The target is a cyclic nucleotide-binding domain-containing protein from Alphaproteobacteria. Its site combines a patch of strands and loops with a helical region, where aromatic and aliphatic side chains lie among charged ones.

Target sequence: MADILDYCEGLKTVTFKSGAVILPEGEQLGRLYILISGDVEIIRERMQVTHVDEPGSFFGEMSVLLDMPHTATVKALSDVTAYEIPDALTFLEAQPEFSLHIATILARRLYYTTSYLVDLQQQAAGRRQDLDLVDEILANLARDNGATRRR

Starting minibinder, 85 residues: SYEKLFRKLQKFVRKFFKKHGIPQYYLEALIDLLLNFDFSPEDEIRHLLRFAIFGIRMYYKENGNDDADEVIKEFFDELRELLKQ

Binder helix 1 meets the target's strands, helices 3 and 4 meet its helices, and helix 2 spans both. All structures and outcomes here are computed predictions, not measurements. Replacements are always in the binder, and each mutant is built on the best design so far and judged against it.

## Mutant 1

The predicted effect on binding of Glu3 to Asn, Arg46 to Trp, His47 to Trp and Phe76 to Leu is a large reduction. In helix 3, the original Arg46 forms a salt bridge with target Asp135, and His47 hydrogen-bonds to target Tyr116. Two bulky indoles may disrupt these pairings, but the mutant cannot be placed reliably, so its contacts are unknown.

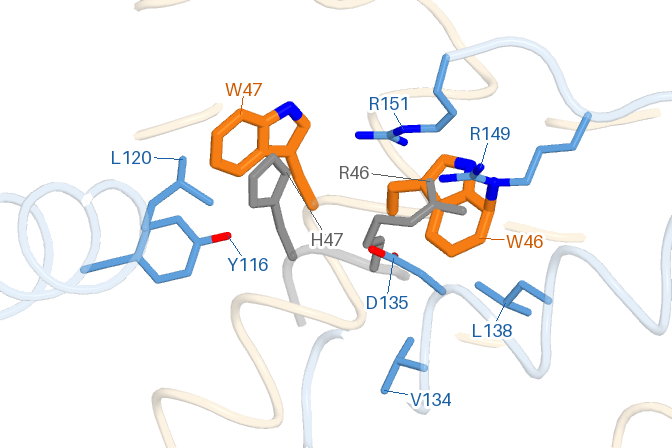
Arg46 to Trp and His47 to Trp near target Tyr116 and Asp135, with old side chains gray, new ones orange and target residues blue. These views use one predicted model apiece and draw its polar contacts as dashes; the description keeps to bonds found in a majority of the models.

## Mutant 2

For binding, Phe54 to Gln with Glu62 to Lys is predicted to be harmful. In helix 3, Phe54 lies against target Ser115, Tyr116 and Asp119. Glutamine loses the serine contact but reaches the backbone of target Tyr112, while Lys62 gives up a hydrogen bond to that tyrosine. The new bond apparently does not repay these losses.

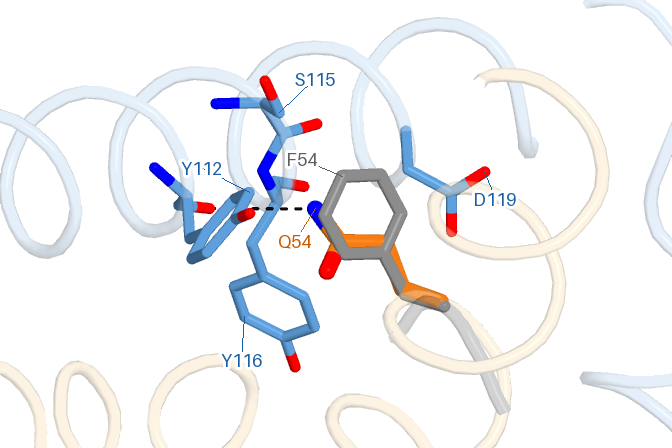
Phe54 to Gln beside target Tyr112, Ser115, Tyr116 and Asp119.

## Mutant 3

The binder carrying Ala29 to Asp and Phe76 to Trp underperforms the best design so far in modelled binding. Asp29, in helix 2, gains a salt bridge with target Arg109 but loses alanine's backbone hydrogen bond to target Thr113. Trp76, in helix 4, keeps phenylalanine's nonpolar partners. Either larger side chain may fit less well.

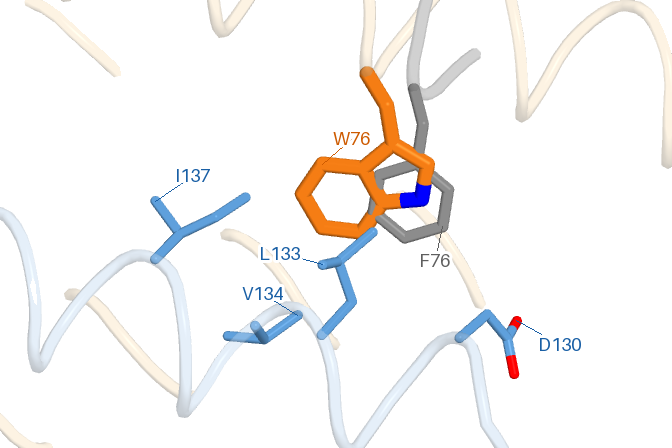
Phe76 to Trp against target Leu133, Val134 and Ile137.

## Mutant 4

Change Gln10 to Asn, Glu28 to Asp and Leu35 to Ile, and predicted binding stays about the same. The shorter Asn10 in helix 1 loses hydrogen bonds to target Thr50 and His51, and Asp28 remains marginal. Ile35 keeps the backbone bond to target Arg44 and adds target Ala72. New contacts elsewhere on helix 1 may offset the loss.

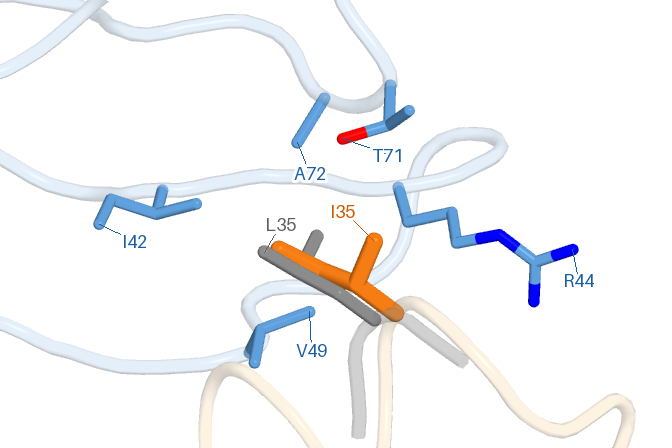
Leu35 to Ile near target Arg44, Val49 and Ala72.

## Mutant 5

Glu3 to Tyr with Arg80 to Ser appears inconsequential for predicted binding. Glu3 has no stable partner, and tyrosine only grazes target Met47. In helix 4, serine removes a glancing contact with target Leu133. Both positions seem peripheral in this design.

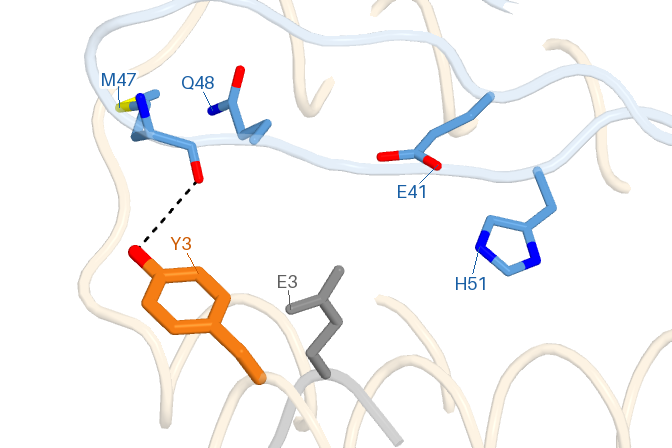
Glu3 to Tyr near target Met47 and Gln48.

## Mutant 6

Gln10 to Phe, Ile31 to Tyr, Arg50 to Tyr and Ile53 to Gln seem to leave computed affinity intact. Tyr50, in helix 3, trades a salt bridge with target Asp135 for a hydrogen bond and adds target Leu120. Phe10 replaces hydrogen bonds to the strands with packing, while Tyr31 and Gln53 keep the old partners. Gains and losses may cancel.

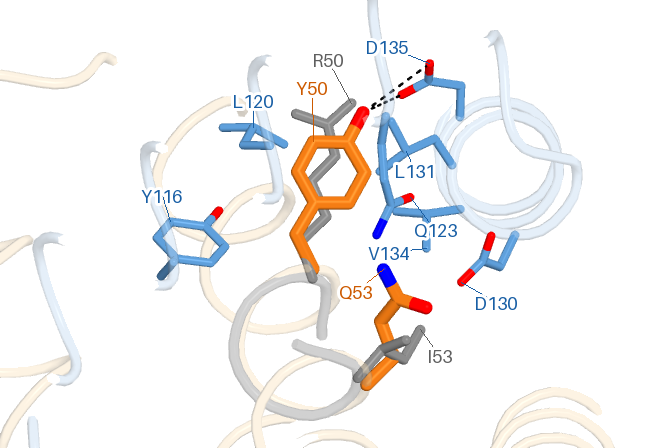
Arg50 to Tyr and Ile53 to Gln near target Leu120, Asp130 and Asp135.

## Mutant 7

The expected effect of Ala29 to Gln, Leu33 to Phe, Arg46 to Gln and Glu62 to Asp is a reduction in binding. Phe33 extends helix 2's contact from target Tyr116 to Thr113 and Leu117. However, Gln29 loses the backbone bond to target Thr113, Gln46 retains only a hydrogen bond to target Asp135, and Asp62 falls short of target Tyr112. These polar losses plausibly outweigh the added packing.

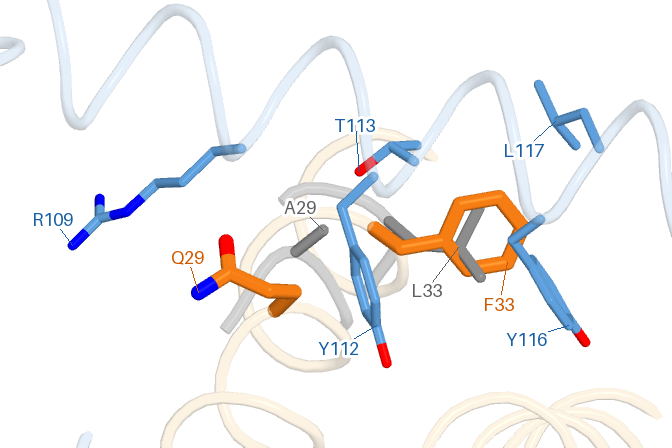
Ala29 to Gln and Leu33 to Phe near target Arg109, Thr113 and Tyr116.

## Mutant 8

For binding, Gln10 to Asn with Arg50 to Tyr is predicted to be beneficial, and both are carried forward. Asn10 loses its predecessor's hydrogen bonds to the strands. Tyr50 keeps arginine's contacts with target Tyr116, Leu131 and Val134, adds Leu120 and hydrogen-bonds to Asp135. A ring with a polar tip plausibly suits this nonpolar patch with an acidic rim. Each replacement also occurs in an earlier neutral mutant, so neither earns sole credit.

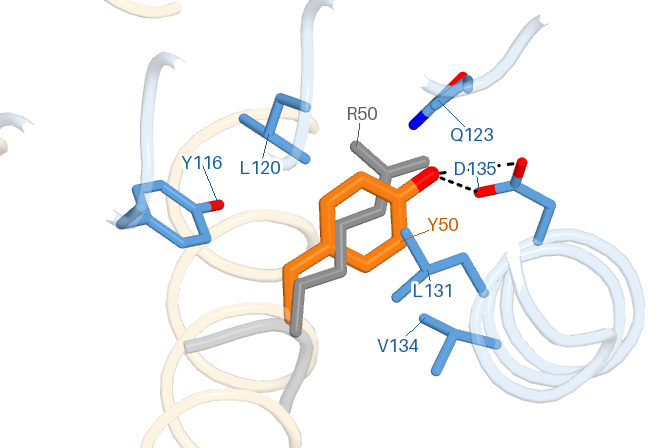
Arg50 to Tyr among target Tyr116, Leu120, Leu131, Val134 and Asp135.

## Mutant 9

With Glu3 to Lys, Ala29 to Met, Glu62 to Leu and Phe76 to Leu, the binder falls far below the best design so far in modelled binding. Lys3 shifts from target Met47 to Gln48. Met29 and Leu62 lose the hydrogen bonds to target Thr113 and Tyr112. Phe76 spans target Asp130, Leu133, Val134 and Ile137, whereas leucine reaches only Leu133. The losses may be cumulative.

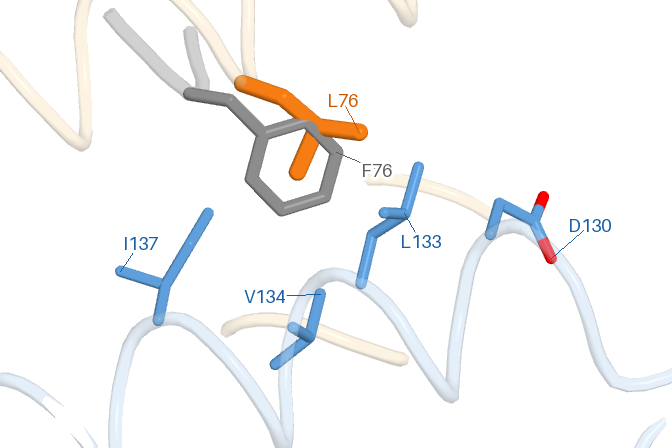
Phe76 to Leu near target Asp130, Leu133, Val134 and Ile137.

## Mutant 10

Change Leu35 to Pro, Asp38 to His and Glu62 to Lys, and the binder is predicted to end up much weaker. The original residues bond to target Arg44, Arg46 and Tyr112, respectively. Proline may distort the end of helix 2, and the other replacements remove negative charges, but no dependable complex emerges to test these ideas.

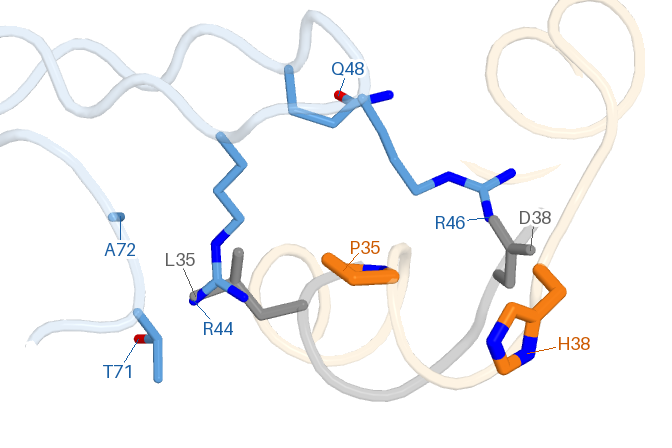
Leu35 to Pro and Asp38 to His near target Arg44 and Arg46.

## Mutant 11

Leu34 to Arg with Leu49 to Ala appears detrimental to predicted binding. Leu34 makes little contact, whereas arginine hydrogen-bonds to the backbone of target Gln48 and Val49. In helix 3, Ala49 keeps target Val134 but loses Leu138. Removing two leucines may cost more in packing, perhaps also within the binder, than the new bonds return.

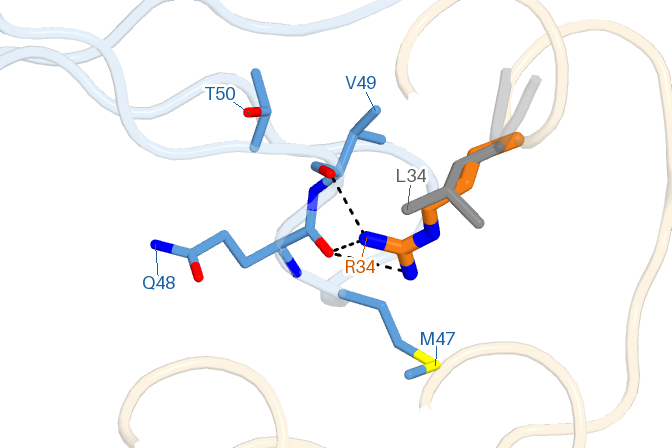
Leu34 to Arg beside target Gln48 and Val49.

## Mutant 12

Tyr25 to Trp, Asp38 to Trp, His47 to Met and Phe76 to Gly seem to diminish computed affinity sharply. Trp25 loses target Tyr112, Trp38 the loop's salt bridge with target Arg46, and Met47 the hydrogen bond to target Tyr116. Glycine leaves phenylalanine's patch almost uncovered and may loosen helix 4. No single cause can be separated.

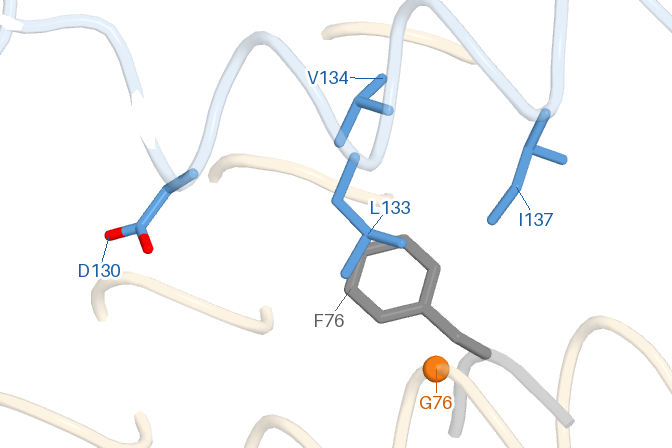
Phe76 to Gly near target Leu133, Val134 and Ile137.

## Mutant 13

The predicted effect of Lys18 to His and Ile72 to Leu on binding is neutral. His18 loses a salt bridge with target Asp53, which may be dispensable because binder Arg14 pairs with the same acid. Position 72, in helix 4, only brushes target Asp130 with either side chain.

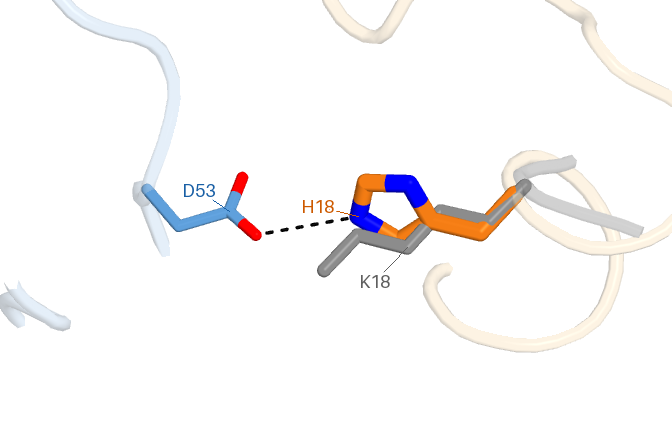
Lys18 to His near target Asp53.

## Mutant 14

For binding, Ser1 to Trp with Arg7 to His is expected to be harmful. Tryptophan gives the previously unengaged terminus contacts with target Leu141 and Asn145. In helix 1, histidine loses arginine's salt bridge with target Glu41 and its contact with Val49. The long, charged side chain may matter more than a contact from a flexible end.

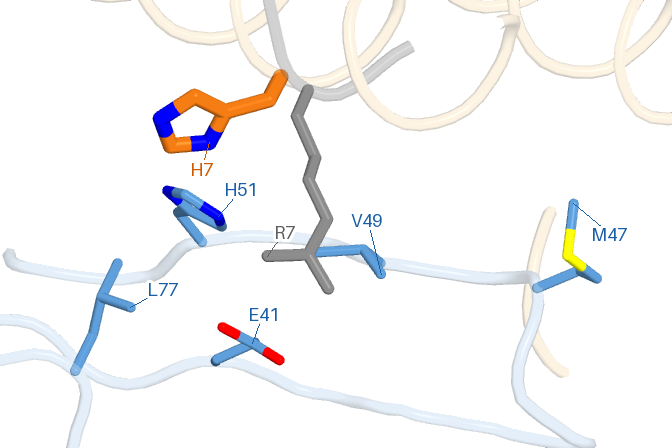
Arg7 to His near target Glu41, Val49 and His51.

## Mutant 15

The binder carrying Arg14 to Lys, Phe54 to Leu and Phe76 to Ile greatly underperforms the best design so far in modelled binding. Lys14 keeps a bond to the backbone of target His51 but loses the Asp53 salt bridge. Leu54 retains only target Tyr116, and Ile76 loses target Asp130 and Val134. Preserving charge or hydrophobicity seems insufficient here when reach and shape change.

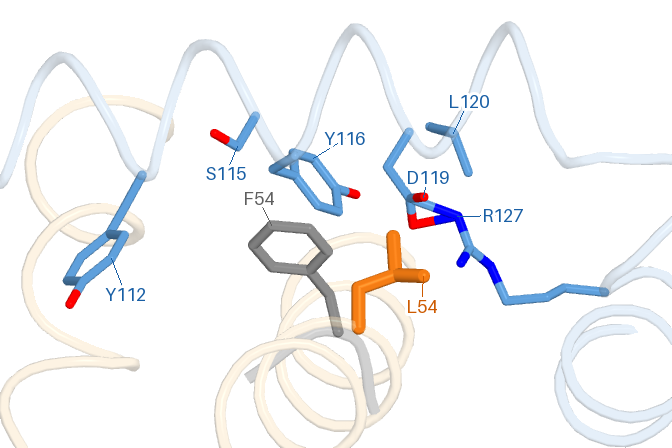
Phe54 to Leu beside target Ser115, Tyr116 and Asp119.

## Mutant 16

Change Phe6 to Met, Phe76 to Leu and Leu82 to Ala, and the binder is predicted to end up stronger. All three are carried forward. Position 6 moves from target Val49 to Met47, while binder Glu3 gains a salt bridge with target Arg46 and binder Asn10 a hydrogen bond to target Gln48. Leu76 keeps only target Leu133 and Ile137, and position 82 stays off the interface. Helix 1 may be better seated. Leu76, present in two much poorer mutants, is evidently tolerated in this combination.

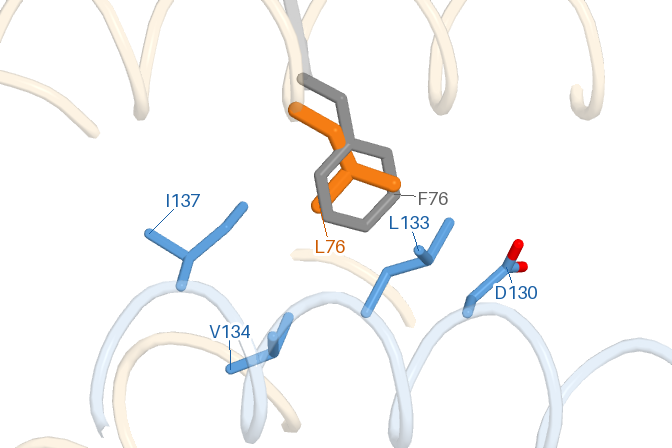
Phe76 to Leu beside target Leu133, Val134 and Ile137.

## Mutant 17

Tyr2 to Asp, Leu5 to Ile, Tyr25 to Glu and Gly55 to Ile seem to enhance computed affinity, and all are kept. Asp2 and Ile5 preserve contacts with target Met47 and Leu141. Glu25 loses target Arg108, while binder Glu28 shifts from target Arg108 and Arg109 to Ser57. These contacts do not explain the gain. Ile55 has no target partner, but replacing glycine could stabilize helix 3.

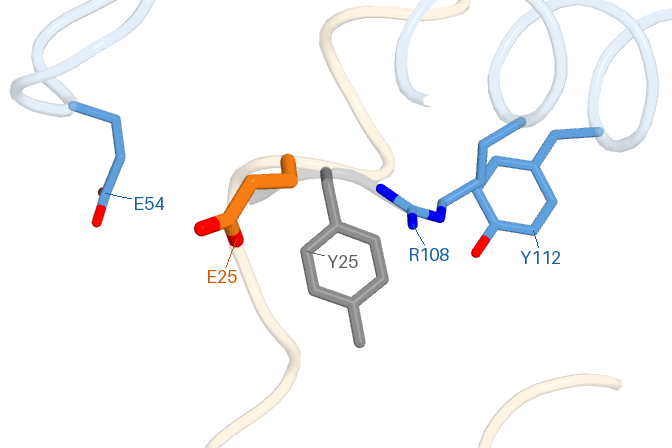
Tyr25 to Glu near target Glu54, Arg108 and Tyr112.

## Mutant 18

The predicted effect of Asp2 to Ser, Arg14 to Asn and Arg57 to Leu is a large reduction in binding. Beforehand, Asp2 touches target Met47, Arg14 pairs with target Asp53, and Arg57 pairs with target Asp130. Neutral side chains cannot form these salt bridges, which may loosen both halves of the interface, although the mutant's position on the target is too uncertain to confirm this.

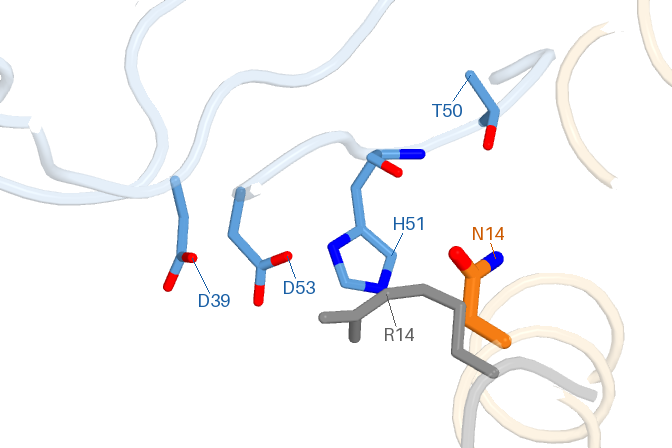
Arg14 to Asn near target His51 and Asp53.

## Final design and target preferences

Mutant 17 is the overall best and is predicted to bind far better than the starting design. It combines the replacements of mutants 8, 16 and 17, and its interface is modelled with confidence.

Final sequence: SDEKIMRKLNKFVRKFFKKHGIPQEYLEALIDLLLNFDFSPEDEIRHLLYFAIFIIRMYYKENGNDDADEVIKEFLDELREALKQ

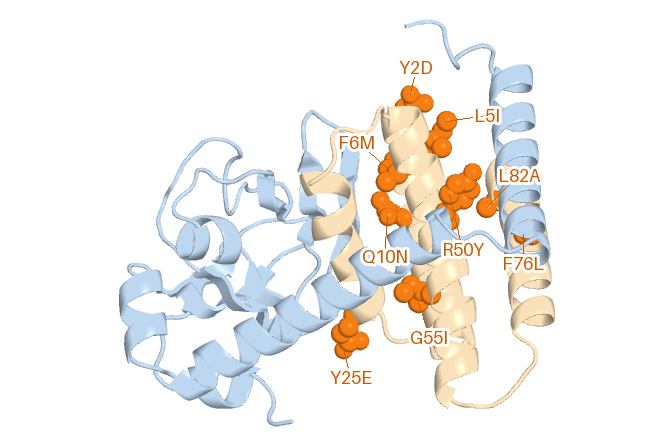
The final complex, with the target pale blue, the binder pale orange and side chains that differ from the start as orange spheres.

Because every mutant combines replacements, preferences at single positions are inferences. Against the target's helices, the predictions favor aromatic binder residues Tyr50 and Phe54 around target Tyr116, with aliphatic Leu49 nearby. Position 76 appears to suit a nonpolar side chain, either phenylalanine or, in some combinations, leucine. Around this core, binder Arg46, His47 and Arg57 supply polar partners for target Asp135, Tyr116 and Asp130.

At the strands and loops, the predictions favor arginines at binder positions 7 and 14, facing target Glu41 and Asp53. In helix 2, they favor a small Ala29 and an intact backbone bond from position 35 to target Arg44. They disfavor designs that enlarge position 29, put proline at 35 or glycine at 76, remove the ring at 54, or give up the arginines at 7, 14, 46 or 57. Every mutant replacing binder Glu62 also fares worse, although that residue has no stable target contact in the final model.